Designing a nanobody against a Porphyromonas histidine phosphatase family protein

The target is a histidine phosphatase family protein from Porphyromonas, possibly a single domain of it.

Target sequence: MELYIIRHGETLENARNICQGQLDGTLSPKGIEEAKAVGKRVAEIPFSAIYTSDLGRAHHTAELILSFHRGKASLYSDKRLRERYFGSFQGQAFPKDFSTFAPPPETETPAAITERLSDFISEISRRYRGAEEKVLLISHGFTIKVLWCLLNGSSLTMLESTTEIANTSLGIVEVKDNGFIIKMWNNTDHIKQEES

Starting nanobody: QVQLQESGGGLVQAGGSLRLSCAASAAIDSIDVMGWYRQAPGKERAAAAAALGGITFYAADSVKGRFTISRDNAKNTVYLQMNSLKPEDTAVYYCAALVFFPPPRKYWGQGTQVTVSS

This is the structural model for those sequences.
């Protein structure tokens, strides 16, 4: 099985540095164009299924991608693909100085996030066992970073990086019986194609 | 702010074992990654093992069979159990905590020396 992993397009909240977490967000005009660009990039891939976070910004991105899809894949929503819950901080701007900032105590724990993502990956890996199976996931920045760690045995390099997962970035992971092979990660070549 | 304090280093013969401890000033279940790094003589600091939630990641297969990370949330402490030690494991071992609440922050302990004699 190959997993194709896409972060939702830019939101108005992203452009304003506002923490969304599990609140709904609105794709910006740039975010809509990004989603269309990645949709064209993957249009010919014969996906067996498309899974999206049920949060509006991810679901809207998934609908835009599906509008270019040449195959017959069904679109499914799954809460396990949601962004990290940030509690009462959701809807607030990220502070300029984080040295004294702590997330609210109701923030989703690392154990809870890794549990729901591991559960999802295990289920998808069982359902789509064939070597030719291709499954598309649409999700969020922090969640995709954790997925990278779960899917990459040398994950410490990515965890230590301050590099953000870009909006509509494409990742491709081959799932094998004995592990995972990262083919592509955080790739935005489709956006540069739109600048001509 | 997260403060980290390591303990448990020392001198050990090849084939021996040590358990390193890292006490954190914050609840360790609010820290995204707890990890152990080491700096061998004349080398750069490198990751050895880390845990995200209940999942442990190892830098190399040679470490995976010998090193084990565990947590005690009640004591806000992370452990590194090191077995079958080799002279090549001689290094200063550092505890690290990563918090991914934007922007990502990394906090370091002071380090503890581990010396493995042949």
């Amino acid at each position: 099985m190959e997993l194709y992993i896409i972060r939702h397009g830019e939101t108005l909240e992203n452009a304003r540095n506002i923490c969304q977490g599990q609140l709904d967000g609105t794709l910006s005009p740039k975010g809509i164009e990004e989603a269309k660009a990645v949709g064209k990039r993957v249009a010919e891939i014969p996906f067996s299924a498309i899974y999206t976070s049920d949060l509006g910004r991810a679901h809207h991105t998934a609908e835009l991608i599906l509008s270019f899809h040449r195959g017959k894949a069904s679109l499914y929503s799954d809460k396990r693909l949601r962004e990290r819950y940030f509690g009462s901080f959701q809807g607030q701007a990220f502070p300029k100085d984080f040295s004294t900032f702590a997330p609210p105590p109701e923030t989703e724990t690392p154990a809870a996030i890794t549990e729901r993502l591991s559960d999802f990956i295990s289920e998808i890996s069982r359902r789509y066992r064939g070597a030719e199976e291709k499954v598309l996931l649409i999700s969020h920045g922090f969640t995709i970073k954790v997925l990278w760690c779960l899917l990459n045995g040398s994950s410490l390099t990515m965890l230590e990086s301050t590099t953000e997962i870009a909006n509509t970035s494409l990742g491709i992971v081959e799932v094998k019986d004995n592990g995972f092979i990262i083919k592509m990660w955080n790739n935005t070549d489709h956006i540069k194609q739109e600048e001509s | 702010q997260v403060q980290l304090q390591e303990s448990g280093g020392g001198l050990v013969q090849a084939g021996g074992s040590l358990r390193l401890s890292c006490a954190a000033s914050a609840a360790i279940d609010s820290i995204d990654v707890m990890g152990w790094y080491r700096q061998a003589p004349g080398k750069e600091r490198a990751a050895a093992a880390a845990a995200l939630g209940g999942i442990t990641f190892y830098a190399a297969d040679s470490v995976k069979g010998r090193f084990t990370i565990s947590r005690d949330n009640a004591k806000n402490t992370v452990y590194l159990q090191m077995n079958s030690l080799k002279p090549e494991d001689t290094a200063v071992y550092y505890c690290a905590a990563l918090v991914f609440f934007p922007p990502p922050r990394k906090y370091w302990g002071q380090g503890t020396q581990v010396t493995v004699s042949s």

The site includes a largely nonpolar helical surface around target F142, C149, L156 and L159, and aromatic loops carrying target F86, F94, F98 and F101. Target R84, K145 and E160 supply charges. Every structure and binding outcome here comes from computation rather than measurement. Numbering runs sequentially along each chain instead of following an antibody scheme, and swaps always name binder residues.

1. Problem: In the binder's CDR2, A50 grazes target L156, and L52 rests against target T114 and C149. Any binding penalty from A50L+L52N? Solution: Yes, a large predicted penalty. No reliable bound pose emerges. Crowding at 50 or a polar group at 52 could be responsible.

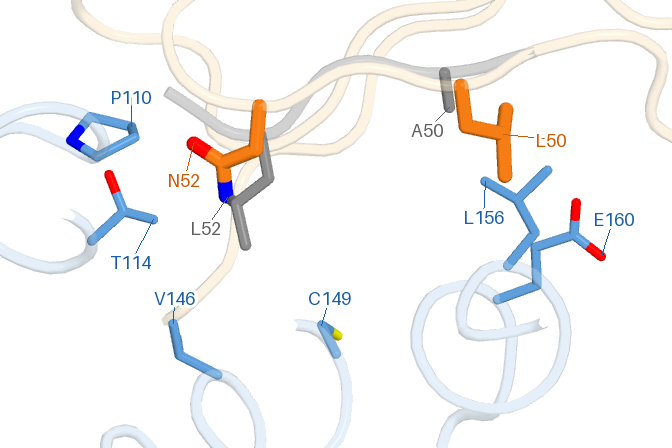
A50L+L52N is overlaid on the earlier pose near target T114, C149 and L156, with old side chains gray, new ones orange and target residues blue. The close-ups each come from a single predicted structure, whose polar contacts are dashed; some don't hold up in repeat predictions, and the text doesn't count them.

2. Problem: Binder D32, in CDR1, forms a salt bridge with target R84 and touches target F142, while binder L52 meets target T114 and C149. Is D32I+L52P affinity-enhancing, affinity-reducing or neutral? Solution: Strongly affinity-reducing, by prediction. The binder cannot be placed with confidence. Isoleucine cannot keep the charge pair and proline may distort CDR2, so either could contribute.

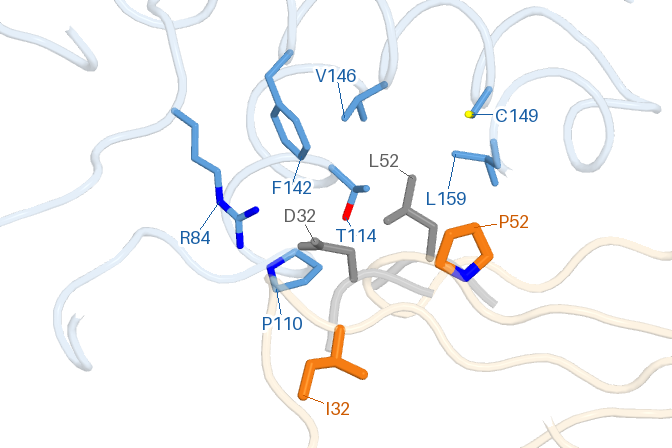
D32I+L52P is overlaid on the earlier pose near target R84, T114, F142 and C149.

3. Problem: Binder F100, in CDR3, lies against target F142. Does F100G leave binding better or worse than in the best design so far? Solution: Far worse, as modelled. No convincing complex forms, probably because glycine removes the aromatic contact and loosens the loop.

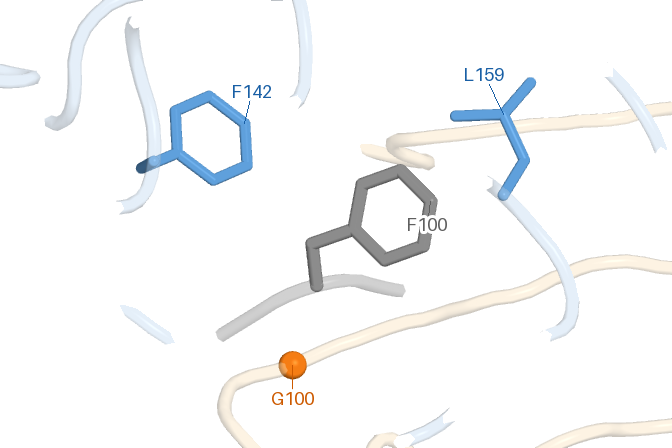
F100G is overlaid on the earlier pose near target F142 and L159.

4. Problem: Binder D29 (CDR1) brushes target P110, and binder G53 (CDR2) skims target P110, A111 and T114. How does D29N+G53Y change affinity? Solution: It is predicted to lower it sharply. The pose becomes uncertain. Tyrosine may not fit beside the target helix, though the lost charge could also matter.

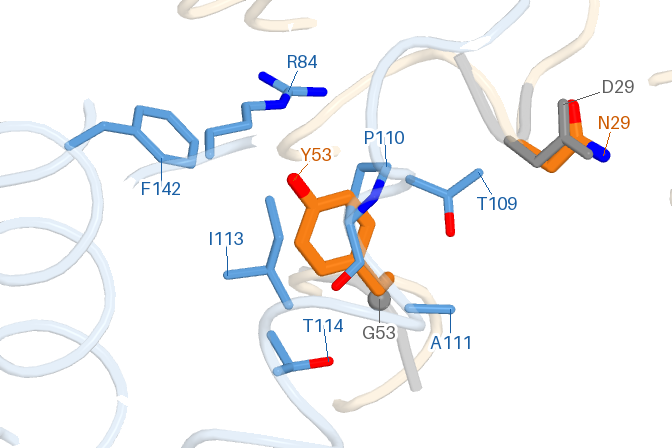
D29N+G53Y is overlaid on the earlier pose near target P110, A111 and T114.

5. Problem: Binder F101, in CDR3, contacts the target's F86 and F101. Is F101W likely to harm binding? Solution: No, it is predicted to help, and it is carried forward. Tryptophan keeps those contacts and adds target F94, F98 and P103. Its larger ring system seems to fill this aromatic patch more completely.

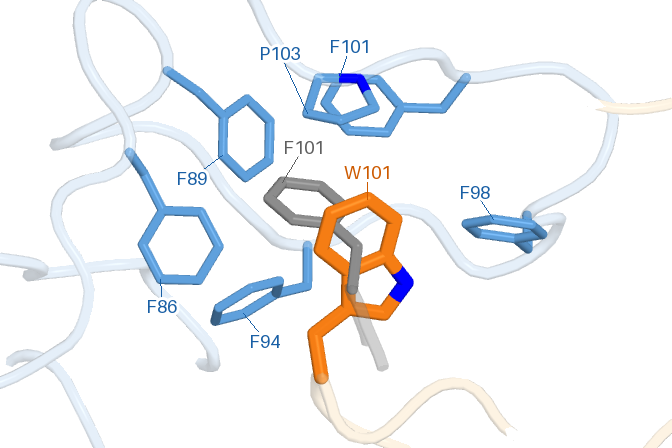
F101W is shown among target F86, F94, F98, F101 and P103.

6. Problem: Binder L52 now touches target T114, V146, C149 and L159, while binder P104 (CDR3) meets target T162 and E164. Does L52V+P104D compromise binding? Solution: No, it is a computed improvement, and both swaps join F101W in the best design so far. V52 settles against target C149 and L150, and D104 forms a salt bridge with target K145. Binder I55 picks up target T114, though some contacts go, including binder F57's with target L159. The charge pair and the repacking are both plausible causes, and neither swap is tested alone.

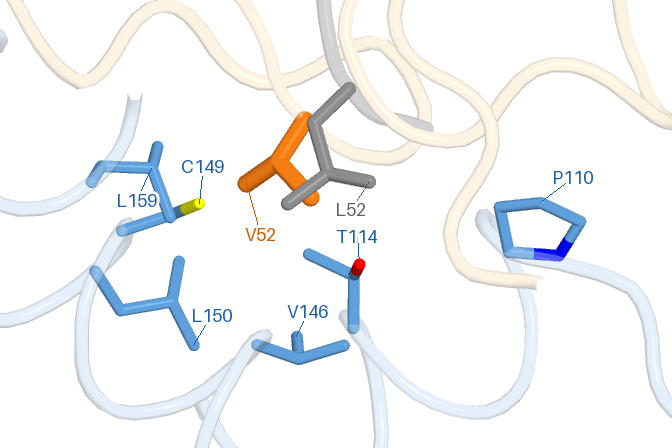
L52V is shown near target T114, V146, C149, L150 and L159.

7. Problem: Binder W101 nestles among the target's aromatic loops. Any binding penalty from W101V? Solution: Yes, a heavy one is predicted. No dependable pose remains. Valine is nonpolar too, but presumably too short to span the patch.

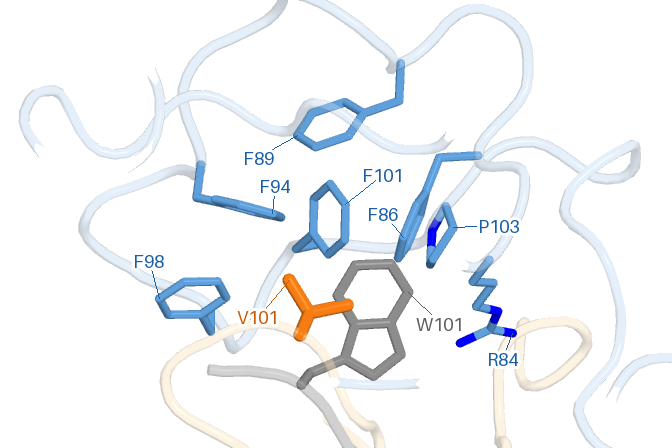
W101V is shown with target F86, F94, F98, F101 and P103.

8. Problem: Binder F100 now presses against target F142, K145 and C149. Does F100W count as affinity-enhancing, affinity-reducing or neutral? Solution: Markedly affinity-reducing, as computed. Tryptophan retains those neighbors and adds target V146. Binder P103 gains target F98, while binder V52 loses target L150. The bigger ring may disturb nearby packing, but the contacts alone do not explain so large a drop.

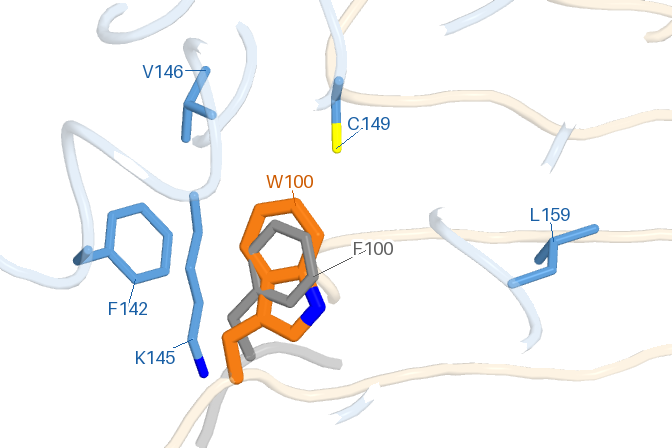
F100W is shown against target F142, K145, V146 and C149.

9. Problem: Binder I31 (CDR1) lightly touches target P110, and binder D104 pairs with target K145. Does I31F+D104L leave binding better or worse? Solution: Much worse, by prediction. The binder finds no clear placement. Leucine cannot form the salt bridge, and phenylalanine may crowd CDR1.

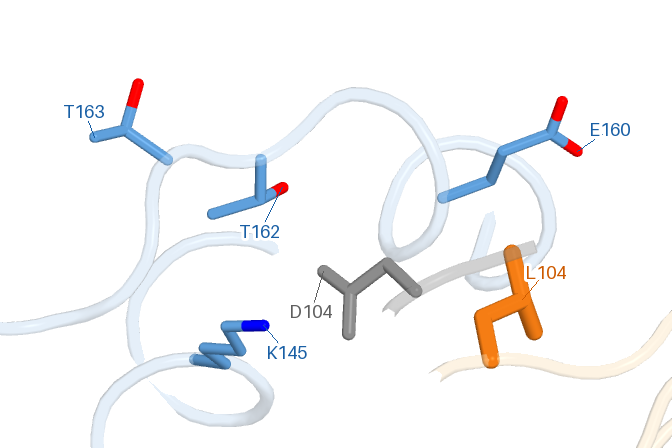
D104L is shown near target K145, E160, T162 and T163.

10. Problem: In CDR3, binder L98 leans on target L159, and binder F100 on target F142, K145 and C149. How does L98R+F100G change affinity? Solution: Expected affinity falls steeply. There is no trustworthy pose. F100G was damaging alone in design 3 and may suffice here, so the cost of arginine at a nonpolar contact is unknown.

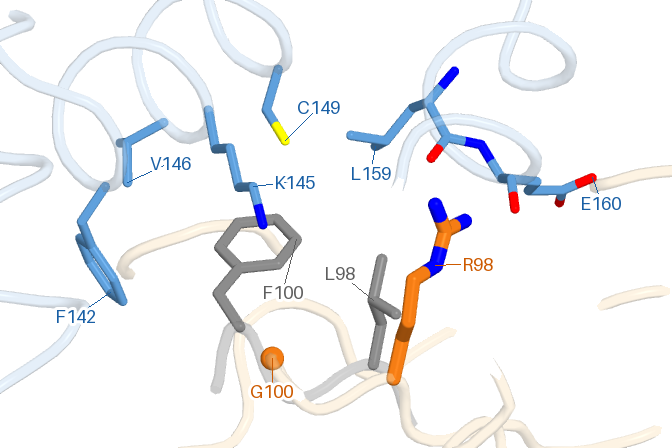
L98R+F100G is overlaid on the earlier pose near target F142, K145, C149 and L159.

11. Problem: Binder F57, in CDR2, spans target C149 and L156. Is F57I likely to be harmful? Solution: Yes, predicted binding is weaker, though the loss is smaller than the earlier ones. Isoleucine keeps target C149 but loses L156, suggesting that the ring's reach matters.

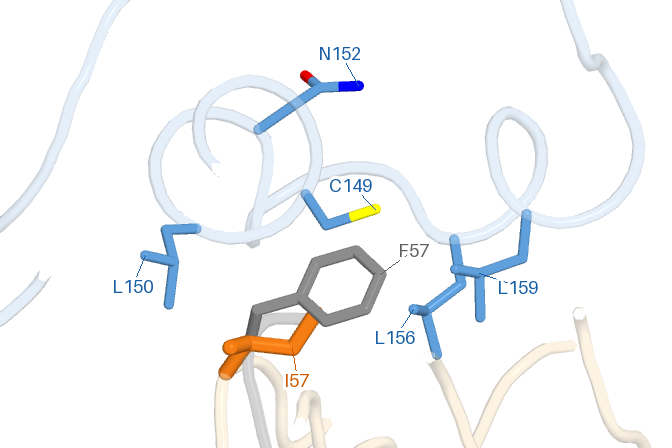
F57I is shown near target C149 and L156.

12. Problem: Binder G53 makes only glancing contact with target P110, A111 and T114. Does G53T compromise binding relative to the best design so far? Solution: Yes, severely in the model. Threonine sits against target P110, and binder K106 gains a hydrogen bond to the backbone of target E160, but binder V52 loses target L150. A side chain here may shift CDR2, through bulk or by restricting the backbone.

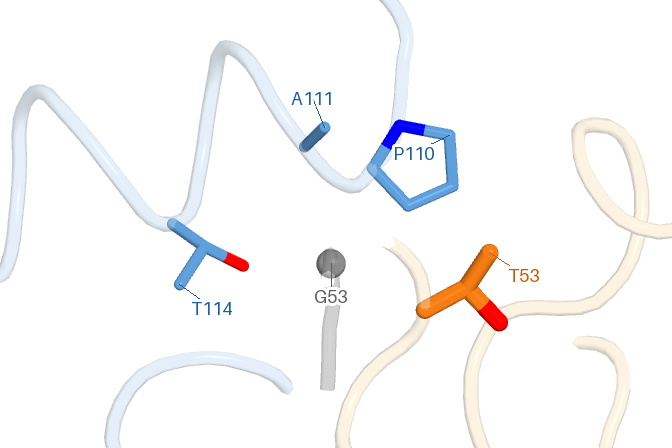
G53T is shown beside target P110, A111 and T114.

13. Problem: Binder A50 just reaches target L156, and binder V52 rests on target C149 and L150. Any binding penalty from A50L+V52Q? Solution: Yes, a large computed one. The pose is unresolved. As in design 1, extra bulk at 50 accompanies a polar amide at 52, so their effects cannot be separated.

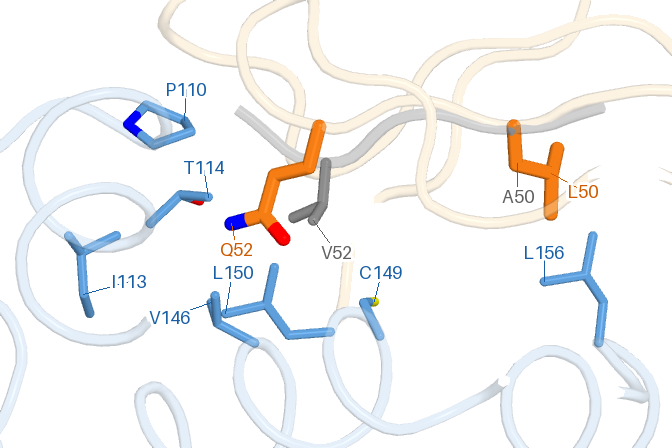
A50L+V52Q is overlaid on the earlier pose near target C149, L150 and L156.

14. Problem: Binder V52 contacts target C149 and L150, and binder W101 occupies the aromatic patch. Is V52L+W101D affinity-enhancing, affinity-reducing or neutral? Solution: Greatly affinity-reducing, by prediction. No credible pose appears. Leucine at 52 was tolerated earlier, so suspicion falls on placing a small, charged aspartate among the target's rings.

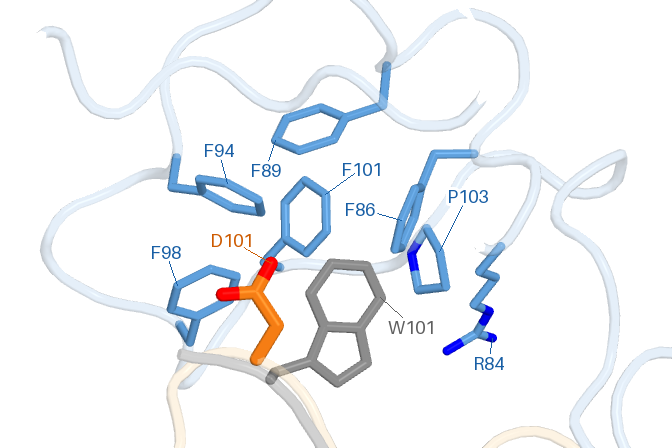
W101D is overlaid on the earlier pose among target F86, F94, F98 and F101.

15. Problem: In CDR3, binder P103 grazes target F98, and binder D104 bridges to target K145. Does P103L+D104L leave binding better or worse? Solution: Far worse, as computed. The binder's position is uncertain. Losing proline's stiffness, the charge pair or both could explain it.

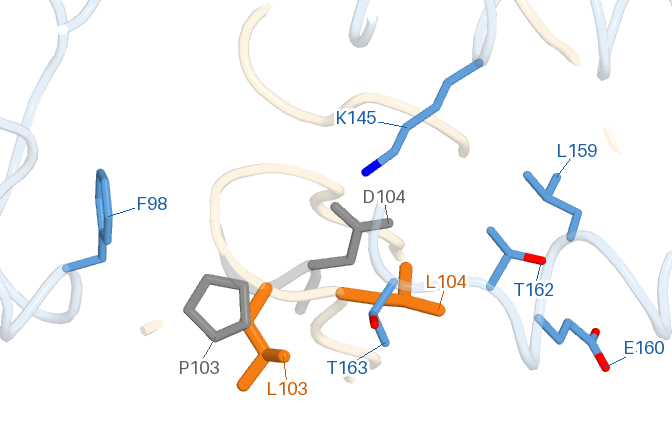
P103L+D104L is overlaid on the earlier pose near target F98 and K145.

16. Problem: Binder G53 lies close to target P110, A111 and T114, and binder D104 pairs with target K145. How does G53V+D104H change affinity? Solution: It is expected to lower it greatly. No well-defined complex results. Valine may displace CDR2, and histidine lacks the negative charge that complements lysine.

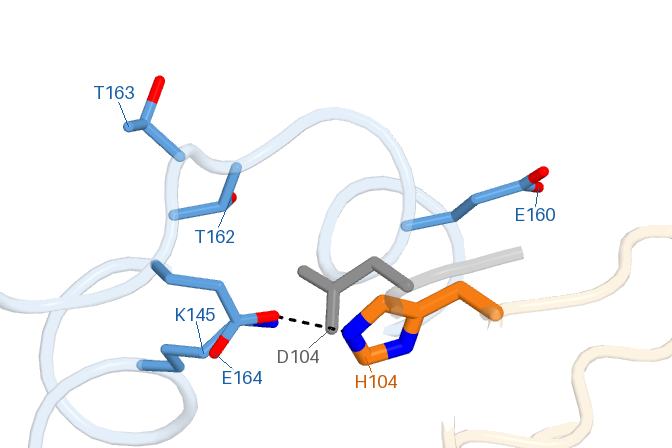
D104H is shown near target K145, T162 and E164.

17. Problem: Binder G53 has no side chain and scarcely meets target P110, A111 and T114. Is G53L likely to harm binding? Solution: Yes, the predicted harm is large. Leucine reaches target P110 and V146, binder Y58 gains target G153, and binder D104 gains packing and a backbone hydrogen bond with target E164. Yet binder V52 loses target L150, as with G53T, suggesting that the added contacts come with a poorer overall fit.

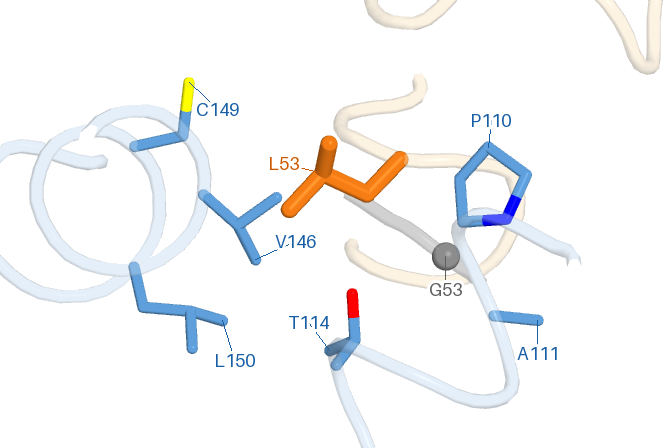
G53L is shown near target P110, V146 and L150.

18. Problem: Binder K106, in CDR3, only brushes target E160. Does K106A compromise binding? Solution: No, predicted binding roughly matches the best design so far, and the swap is not kept. Alanine makes no consistent target contact. Binder Y37 gains a hydrogen bond to the backbone of target L156, and binder L98 meets target T162. The lysine appears to contribute little, or these contacts offset its loss.

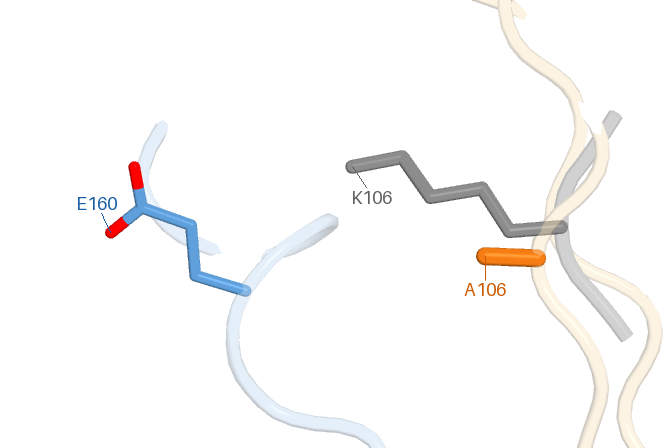
K106A is shown near target E160.

The best overall is design 6, carrying L52V+F101W+P104D. It is predicted to bind far better than the starting nanobody, with moderate confidence in the modelled interface.

Final sequence: QVQLQESGGGLVQAGGSLRLSCAASAAIDSIDVMGWYRQAPGKERAAAAAAVGGITFYAADSVKGRFTISRDNAKNTVYLQMNSLKPEDTAVYYCAALVFWPPDRKYWGQGTQVTVSS

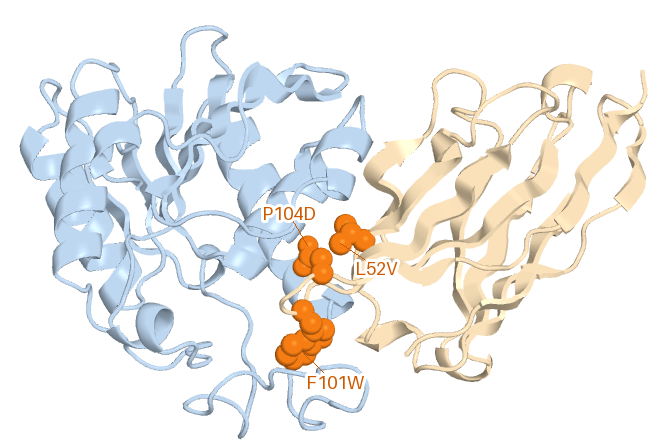
The final complex shows the target in pale blue and the binder in pale orange, with L52V, F101W and P104D as orange spheres.

For this target, the predictions favor a mostly nonpolar interface with closely matched side-chain sizes. In CDR3, that means tryptophan at binder 101 for the target's aromatic loops, but phenylalanine at binder 100 against target F142, K145 and C149. In CDR2, the favored design has a compact nonpolar residue at 52 and a ring at 57 that reaches both target C149 and L156. It also pairs binder D32 with target R84 and binder D104 with target K145, although neither aspartate is tested alone. Binder A47, I55, Y58, L98 and P102 add packing, while binder K106 looks dispensable.

The predictions argue against shrinking binder 101, putting glycine or tryptophan at 100, or replacing the glycine at 53. Designs with polar residues at 52 or leucine at 50 also fare poorly, though these are only tried together. Extra contacts are no guarantee of better predicted binding, as the swaps to larger residues at 53 and 100 show.